# Shaping a minibinder against a TetR-type protein

Our target was an HTH tetR-type domain-containing protein from Chloroflexota.

Target sequence: MPSTTFFNLPEAKRTTIEAAAIHEFAAHGFDGAGVNAIVAGAGIAKGSFYQYFADKADLFQYVLTLVQRKKLSLVSSLPPTANSRDIFAYLRWLFQMELLFELREPELARIEHHAYLQEPDNPRVMGGPEYFNDLLTQGLLHEDLAPYVDTLLAADVLGGVFHALGRYLVPRLEDRAVAIIEGSVPLTEEPLAQSLLDNLMEILEAGLARDPAIRKEFFPK

Starting minibinder: SSEEEREEYRELLEAVLERLDRESDGSEDDRRMILAFMVQLILMILQIIPEDAADDLVDDFDDLLREHGFDTSGPRRRIRRFRAR

This is the structural model for those sequences.
Amino acid sequence: MPSTTFFNLPEAKRTTIEAAAIHEFAAHGFDGAGVNAIVAGAGIAKGSFYQYFADKADLFQYVLTLVQRKKLSLVSSLPPTANSRDIFAYLRWLFQMELLFELREPELARIEHHAYLQEPDNPRVMGGPEYFNDLLTQGLLHEDLAPYVDTLLAADVLGGVFHALGRYLVPRLEDRAVAIIEGSVPLTEEPLAQSLLDNLMEILEAGLARDPAIRKEFFPK
Amino acid sequence: SSEEEREEYRELLEAVLERLDRESDGSEDDRRMILAFMVQLILMILQIIPEDAADDLVDDFDDLLREHGFDTSGPRRRIRRFRAR
């Protein structure tokens, strides 16, 4: 965790250091990021860096907390609907939140993607396999899922989907992404984004849901 | 600090609950949805909060739910199971 000296800096200086770190980690991942590049981007001496952070790993853990704080702030602005009673409605809301995060905070999302690929069970990364396994276990207990579902395997699949949304869905939005980012069209009202989320959920429900009618609709005999 | 993070997350949980409760129609279905969402929210936070703040935040969450008239026995069991992983 950063030193008290770092937290006592003027807000503008803390923000500048954070932005330089975010930029470097987003571009290169943890292993490729350089302390020299970060201090140069922040306009600070290398000695000052070590007054604030024990090492690059200490800074990276702090940056992951900034990623998660931004995600949590989005949660408060995009609450679930009243019909979030089953696992699939909740999963759709999670994917919608992640898509919004990917659109609005592409550097933070890339940092999280790097961290997830390096260590999927990283304690500083939301949406890891433990989180999805707990959610799927609740789905089995509430009989939302087919009883043959291997929750550990499904959790890995869902974690992979969750952390890949930006790579595969954002390009499909083209100019619509700009309107969502600028706030001229809410994500909840953008027809292509909602259709992509609906199609994703149809794929997941066909493979996971208890109700055979959903499977019959997808795979007519 | 971990105490500052705890206070930040406590304030987030409170703000979200107050908004959901204000926007609710008061029905049993709405209240169950609110409780389910609030549990998911604290589970998300518990993935990332420092260990030395986690117990106190869980206590804050329990108090917050009780202040809004929720039964905390189910949430308490689920949080305990999640943390025992």
């Amino acid at each position: 965790m950063p030193s008290t000296t770092f937290f006592n800096l003027p807000e503008a200086k803390r923000t500048t250091i954070e932005a330089a770190a975010i930029h470097e980690f987003a571009a290169h991942g943890f292993d490729g990021a350089g302390v020299n590049a970060i201090v140069a981007g922040a306009g600070i001496a290398k000695g000052s860096f070590y007054q604030y952070f024990a090492d690059k790993a200490d800074l990276f853990q702090y940056v992951l907390t900034l990623v998660q704080r931004k995600k949590l702030s989005l949660v408060s602005s995009l609450p679930p609907t009243a019909n979030s009673r089953d696992i699939f409605a909740y999963l759709r809301w999670l994917f919608q939140m992640e898509l919004l995060f990917e659109l609005r905070e592409p550097e933070l999302a890339r940092i999280e993607h790097h961290a997830y690929l390096q260590e999927p069970d990283n304690p500083r990364v939301m949406g890891g396999p433990e989180y999805f396994n707990d959610l799927l276990t609740q789905g089995l207990l509430h009989e939302d899922l087919a009883p043959y579902v291997d929750t550990l395997l499904a959790a890995d699949v869902l974690g992979g989907v969750f952390h890949a949304l930006g790579r595969y869905l954002v390009p499909r939005l083209e100019d619509r992404a700009v309107a969502i980012i600028e706030g001229s069209v809410p994500l909840t009202e953008e027809p292509l984004a909602q259709s992509l989320l609906d199609n994703l959920m149809e794929i997941l429900e066909a493979g996971l849901a208890r109700d055979p009618a959903i499977r019959k609709e997808f795979f007519p005999k | 600090s971990s105490e500052e993070e705890r206070e930040e997350y406590r304030e987030l949980l409170e703000a979200v609950l107050e908004r959901l409760d204000r926007e609710s129609d008061g029905s049993e279905d709405d209240r169950r949805m609110i409780l389910a969402f609030m549990v998911q929210l604290i589970l998300m936070i518990l993935q990332i909060i420092p260990e030395d703040a986690a117990d106190d935040l869980v206590d804050d969450f329990d108090d917050l739910l009780r202040e809004h008239g929720f039964d905390t026995s189910g949430p308490r069991r689920r949080i305990r199971r999640f943390r025992a992983r």

Every structure and binding effect you'll meet here was computed; none was measured.

## Trial 1: L12V, M33L, F37R and R81V

We began with the starting design as the template. Its L12 rested on target L72, and F37 on target P80 and W93. M33 grazed target A82 and S84, and R81 grazed target Q138. As long as L12V, M33L, F37R and R81V were included, the binder was predicted to underperform the template.

No reliable pose emerged. A charge facing proline and tryptophan may have been costly, but we couldn't separate the four replacements.

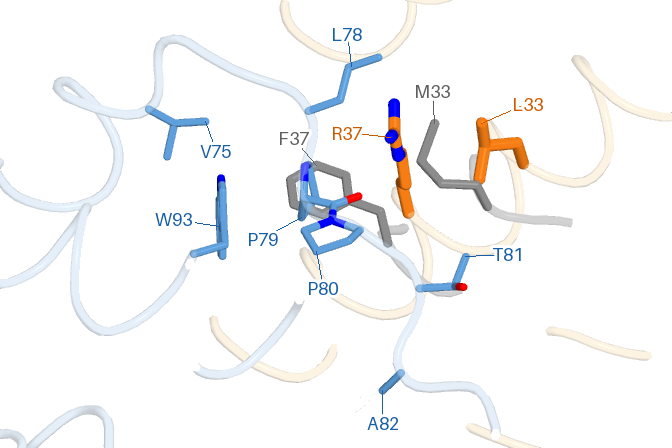
F37R and M33L near target P80, A82 and W93, with old side chains gray, new ones orange and target residues blue. Only one of the repeated predictions is pictured each time, with dashes for its possible hydrogen bonds; the discussion ignores those that don't recur across predictions.

## Trial 2: F37H, Q40R, I48R and R78V

Besides F37, this trial changed Q40, which lay against target Y90 and L135 and hydrogen-bonded to Y131. I48 touched target Q68, R124 and M126, and R78 formed a salt bridge with target D134. Consider F37H, Q40R, I48R and R78V together: they greatly worsened predicted binding.

Again the pose was uncertain. Arginine at 48 may have clashed electrostatically with target R124, though no single replacement could be blamed.

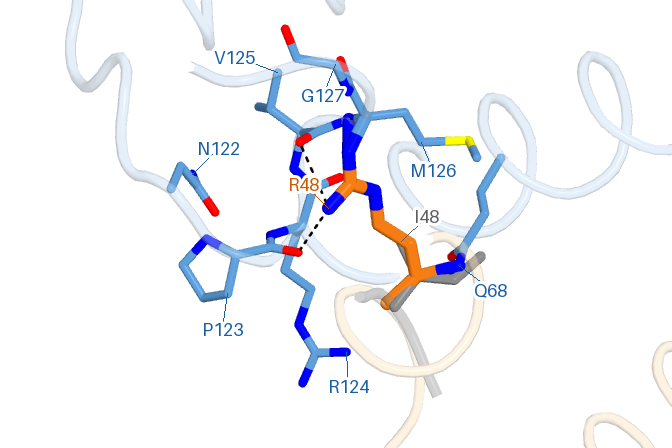
I48R near target Q68, R124 and M126.

## Trial 3: F37H

Now take F37H alone, in helix 2, where phenylalanine met target P80 and W93. Introduced into this binder, it was an improvement for predicted binding, and the variant became the template.

The pose shifted. Histidine kept both neighbors and added target Y90, while binder R32 gained a salt bridge to target D144. A smaller, polar ring probably suited this aromatic patch. Notice that the same replacement had just been part of a losing combination.

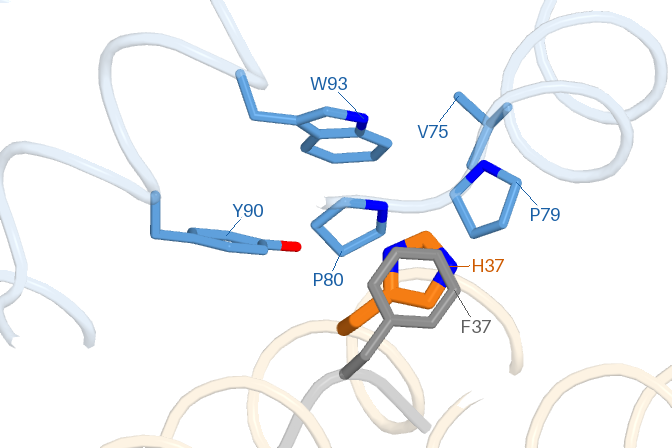
F37H beside target P80, Y90 and W93.

## Trial 4: E23F

Next came E23F, in helix 1, where glutamate only brushed target A82. The predicted verdict on this variant: an impaired binder.

Phenylalanine found no lasting partner. The pose moved, and binder R32 lost its bridge to target D144. The extra hydrophobic bulk apparently earned nothing here.

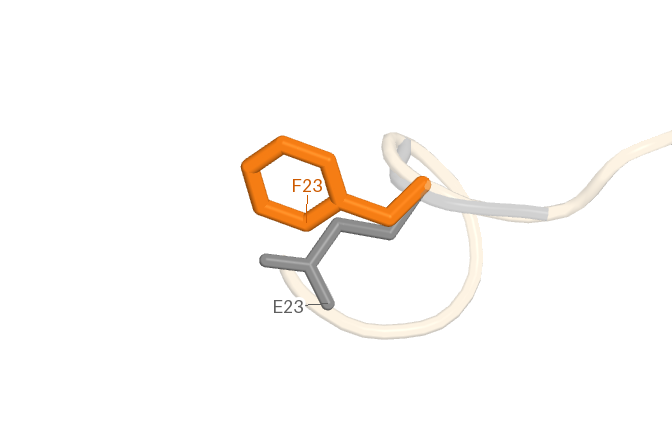
E23F, with the old binder overlaid on the new pose and no target residue near enough to draw.

## Trial 5: Q40H

Binder Q40, in helix 2, leaned on target Y131 and hydrogen-bonded to it. If I had to sum up the prediction for Q40H in a word, it'd be "better". This became the template.

Histidine retained the bond and also reached target L94, while binder L43 picked up target M126. The ring probably supplied more packing surface without giving up a polar partner for the tyrosine.

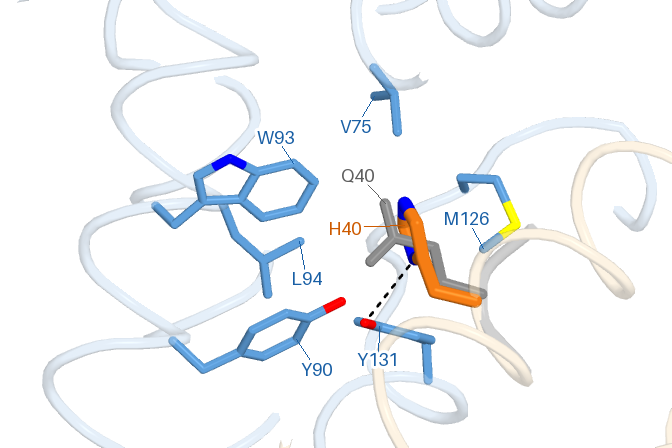
Q40H among target Y90, L94, M126 and Y131.

## Trial 6: R19Q, D29A, Q47H and R78H

Binder R19 touched target P79, and D29 touched target R85. Q47 contacted target Q68 and the stretch from R124 to M126, while R78 skimmed target Y131 and D134. R19Q, D29A, Q47H and R78H, when placed in the template, shifted predicted binding unfavorably.

H47 stayed engaged, bonding to the backbone of target P123, but positions 19 and 78 disengaged and A29 hardly reached target R85. Those small losses may have added up.

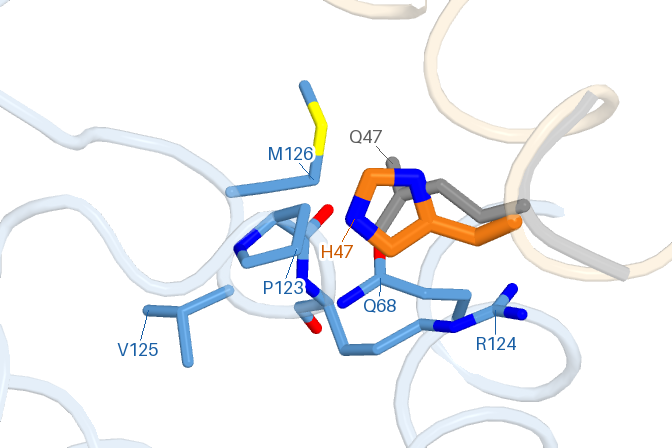
Q47H near target P123, R124, V125 and M126.

## Trial 7: H37P

By now, binder H37 nestled against target P80, Y90 and W93 and hydrogen-bonded to Y90. With H37P included, the binder was predicted to fall far short of the template.

The W93 contact and the hydrogen bond disappeared, and the pose shifted. Proline also lacks the backbone NH that a helix needs, so it probably distorted helix 2.

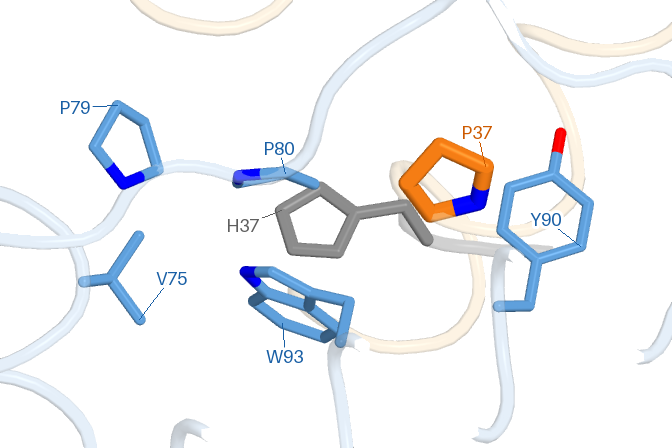
H37P beside target P80, Y90 and W93.

## Trial 8: H40R

Binder H40 sat against target L94 and Y131, bonding to the tyrosine. Consider H40R, which worsened predicted binding.

Arginine touched the same residues but lost the hydrogen bond that both glutamine and histidine had made. A long, charged side chain seemed a poorer match for this largely hydrophobic spot.

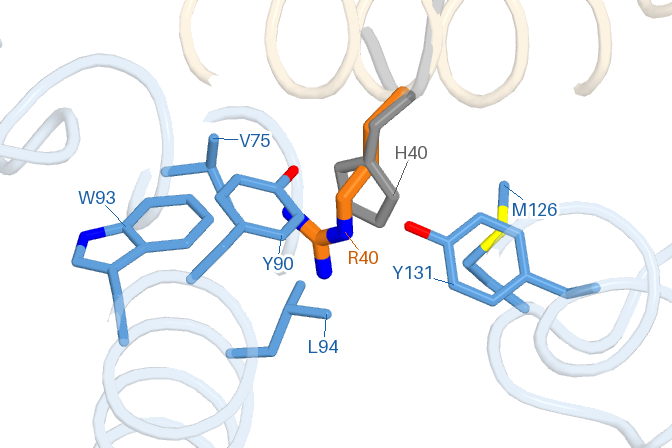
H40R among target L94, M126 and Y131.

## Trial 9: L41R

One step along helix 2, L41 made only light contact with target L72 and V75. Introduced here, L41R was a major setback for predicted binding.

The binder could no longer be placed with confidence. Even a lightly touching residue can face a nonpolar surface, where burying a charge would likely be expensive.

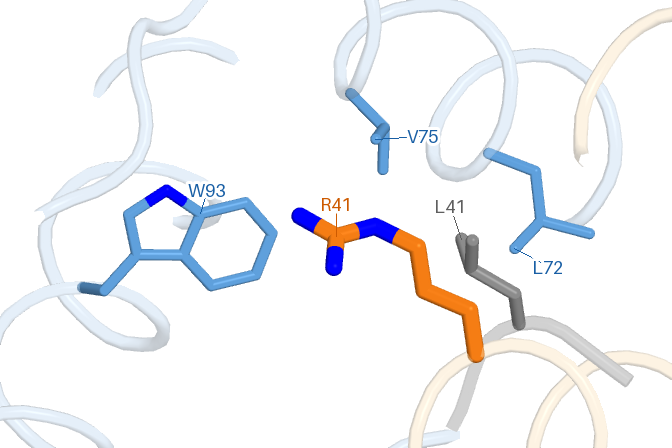
L41R near target L72, V75 and W93.

## Trial 10: D30S

Early in helix 2, D30 hydrogen-bonded to the backbone of target S84. For the D30S variant, the predicted verdict was an improved binder, and it became the template.

Serine only brushed target A82, N83 and S84, but binder D25 gained contact with target N83, and M33 with target S84. A small, neutral residue may have let that loop settle closer, although the contacts didn't fully explain the gain.

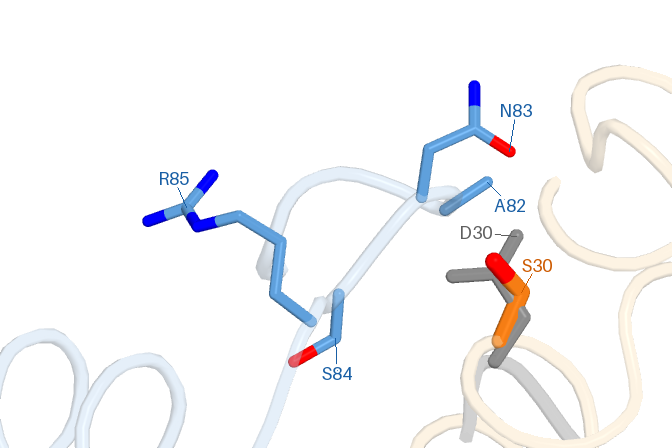
D30S beside target A82, N83, S84 and R85.

## Trial 11: L12E, R19A, S30L and I45V

Binder L12 and I45 both rested on target L72. R19 grazed target P79, and S30 the target loop around N83. If I had to sum up the prediction for L12E, R19A, S30L and I45V, it'd be "much worse".

E12 traded its L72 contact for a hydrogen bond to target S76, and A19 made no lasting contact. V45 kept target L72 and L30 met target S84, but binder D25 let go of target N83. Weaker hydrophobic packing and a crowded loop were both plausible causes.

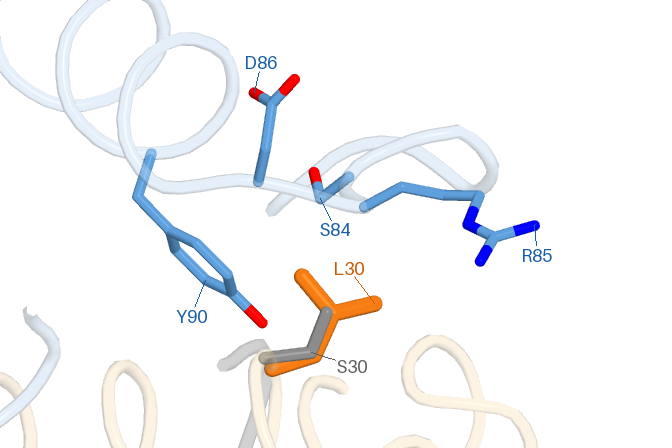
S30L near target S84, R85, D86 and Y90, with the old binder overlaid on the new pose.

## Trial 12: S30D, H37F, L43K and R78S

Binder S30 still skimmed the target's N83 loop, and H37 bonded to target Y90. L43 and R78 both lightly touched target Y131. S30D, H37F, L43K and R78S, when placed in the template, shifted predicted binding sharply for the worse.

The pose moved, and new salt bridges, from D30 to target R85 and K43 to target D134, didn't compensate. F37 lacked the Y90 bond. Undoing two earlier gains probably contributed, though neither reversal was isolated here.

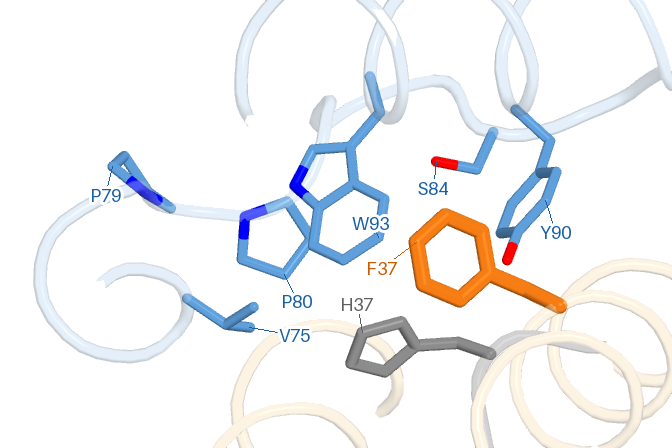
H37F beside target P80, Y90 and W93.

## Trial 13: R81E

Over on helix 4, R81 formed salt bridges with target E130 and D134. As long as R81E was included, the binder was expected to underperform the template by a wide margin.

Glutamate held no steady contact, the pose shifted, and binder H40 lost its bond to target Y131. Most likely, the acidic patch repelled the reversed charge.

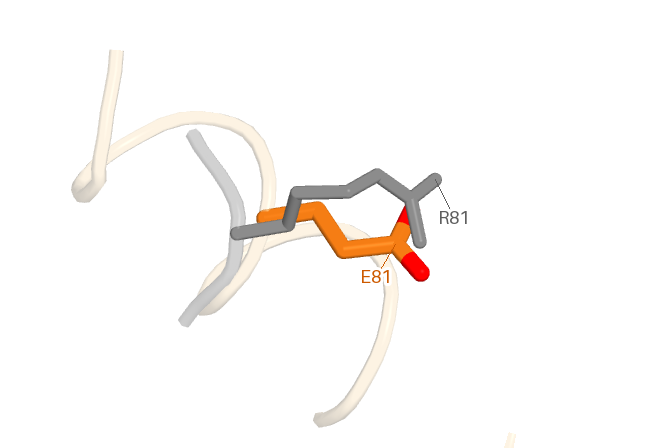
R81E, with the old binder overlaid on the new pose and no target residue within drawing range.

## Trial 14: R19K, Q47P, H68F and R78M

Binder R19 grazed target P79, and Q47 lay against target Q68, R124 and M126. H68, in helix 3, had no regular target partner, while R78 brushed target Y131, D134 and Q138. Consider R19K, Q47P, H68F and R78M, which together improved predicted binding. All four entered the template.

P47 met target P123, and M78 settled against target D134, Q138 and L140. K19 and F68 made no lasting target contacts, while binder R32 gained a bridge to target E143. Methionine's flexible, nonpolar chain may have helped, and proline was perhaps tolerated because it sat late in helix 2. The credit, though, belonged to the group.

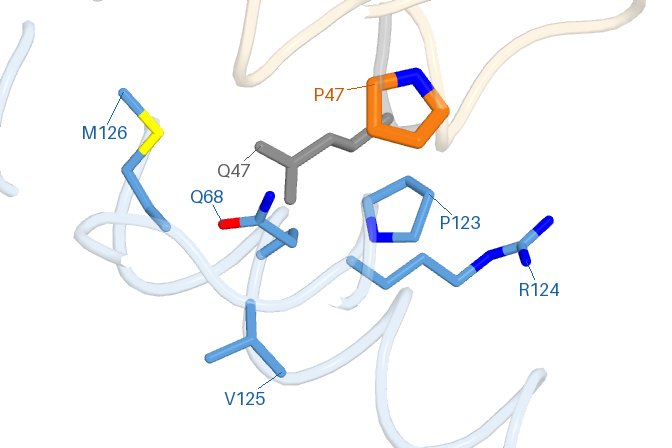
Q47P near target P123, R124 and M126.

## Trial 15: A36P, V39I, L41V and I48T

In helix 2, A36 touched target Y90 and L141, V39 had no steady partner, and L41 skimmed target L72, V75 and S76. I48 lay against target T65, Q68 and R69. Introduced together, A36P, V39I, L41V and I48T were a setback for predicted binding.

P36 exchanged target Y90 for L135, I39 stayed unengaged, V41 lost target S76, and T48 lost target Q68. A mid-helix proline or the reduced hydrophobic surface could have been responsible.

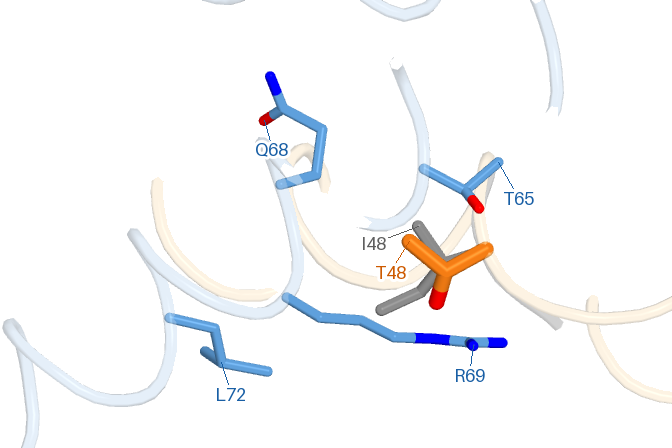
I48T near target T65, Q68, R69 and L72.

## Trial 16: G74N

Binder G74, in helix 4, just reached target Q138. The predicted verdict on G74N: a severely impaired binder.

No trustworthy pose remained to inspect. Glycine has no side chain, so perhaps this close approach left no room for asparagine.

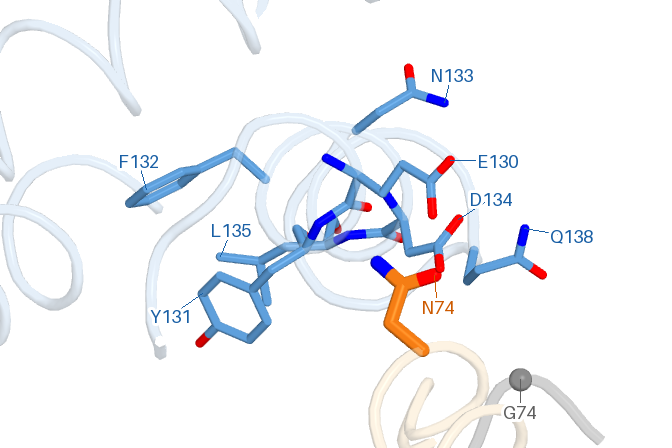
G74N near target D134, L135 and Q138, with the variant overlaid on the earlier pose.

## Trial 17: K19R, L35V, H37F and F82H

Binder K19 had no steady partner, L35 rested on target L140, H37 bonded to target Y90, and F82 lay on target P123. If I had to sum up the prediction for K19R, L35V, H37F and F82H, it'd be "far worse".

R19 gained a bond to the backbone of target P80, but V35 lost L140, F37 lost the Y90 bond, and H82 left P123. That fitted the earlier preference for histidine at 37, though the lost packing may have mattered too.

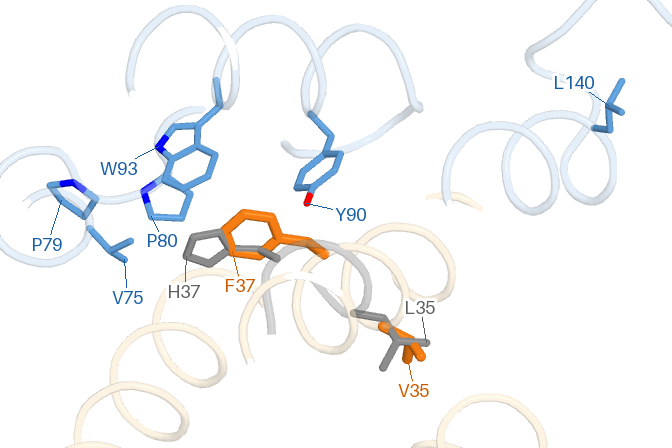
H37F and L35V with target P80, Y90, W93 and L140.

## Trial 18: E28P

Binder E28, near the start of helix 2, sat close to another negative charge, target E143. E28P, when placed in the template, shifted predicted binding very unfavorably.

The pose became uncertain. Removing a repulsion might have been expected to help, so I suspect proline disturbed the backbone, but there were no contacts to confirm it.

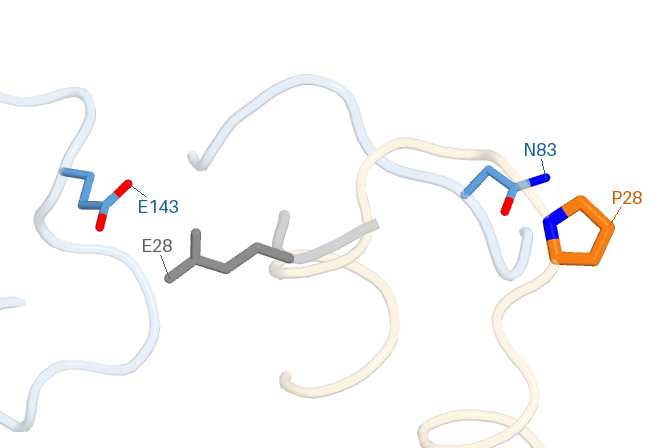
E28P near target N83 and E143, with the variant overlaid on the earlier pose.

## What the predictions favored

The best design came from trial 14 and carried R19K, D30S, F37H, Q40H, Q47P, H68F and R78M. It was predicted to bind far better than the start, with a confidently modelled interface.

Final sequence: SSEEEREEYRELLEAVLEKLDRESDGSEDSRRMILAHMVHLILMILPIIPEDAADDLVDDFDDLLREFGFDTSGPRRMIRRFRAR

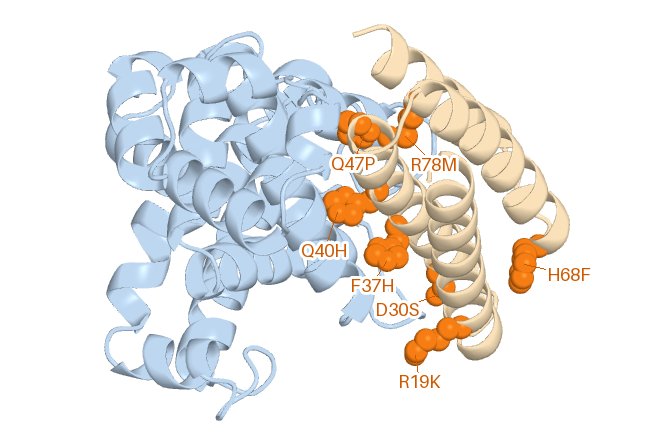
The final complex, with the target pale blue, the binder pale orange and side chains that differ from the start as orange spheres.

So what did this target want? Helix 2 carried the center of the interface, and the predictions favored histidines at binder positions 37 and 40, combining ring packing with hydrogen bonds to target Y90 and Y131. They favored leucine over arginine at 41, and small, neutral serine at 30 beside the target's N83 loop. On helix 4, they favored glycine at 74 and a positive charge at 81, facing target E130 and D134.

The best model also set hydrophobic M44, I45 and I48 along the target helix from T65 to L72, with L35 and M78 on target L140 and P47 and F82 on target P123, though none of these was tested alone.

The predictions argued against arginine at 40 or 41, an acid at 81, phenylalanine at 23, and proline at 28 or 37.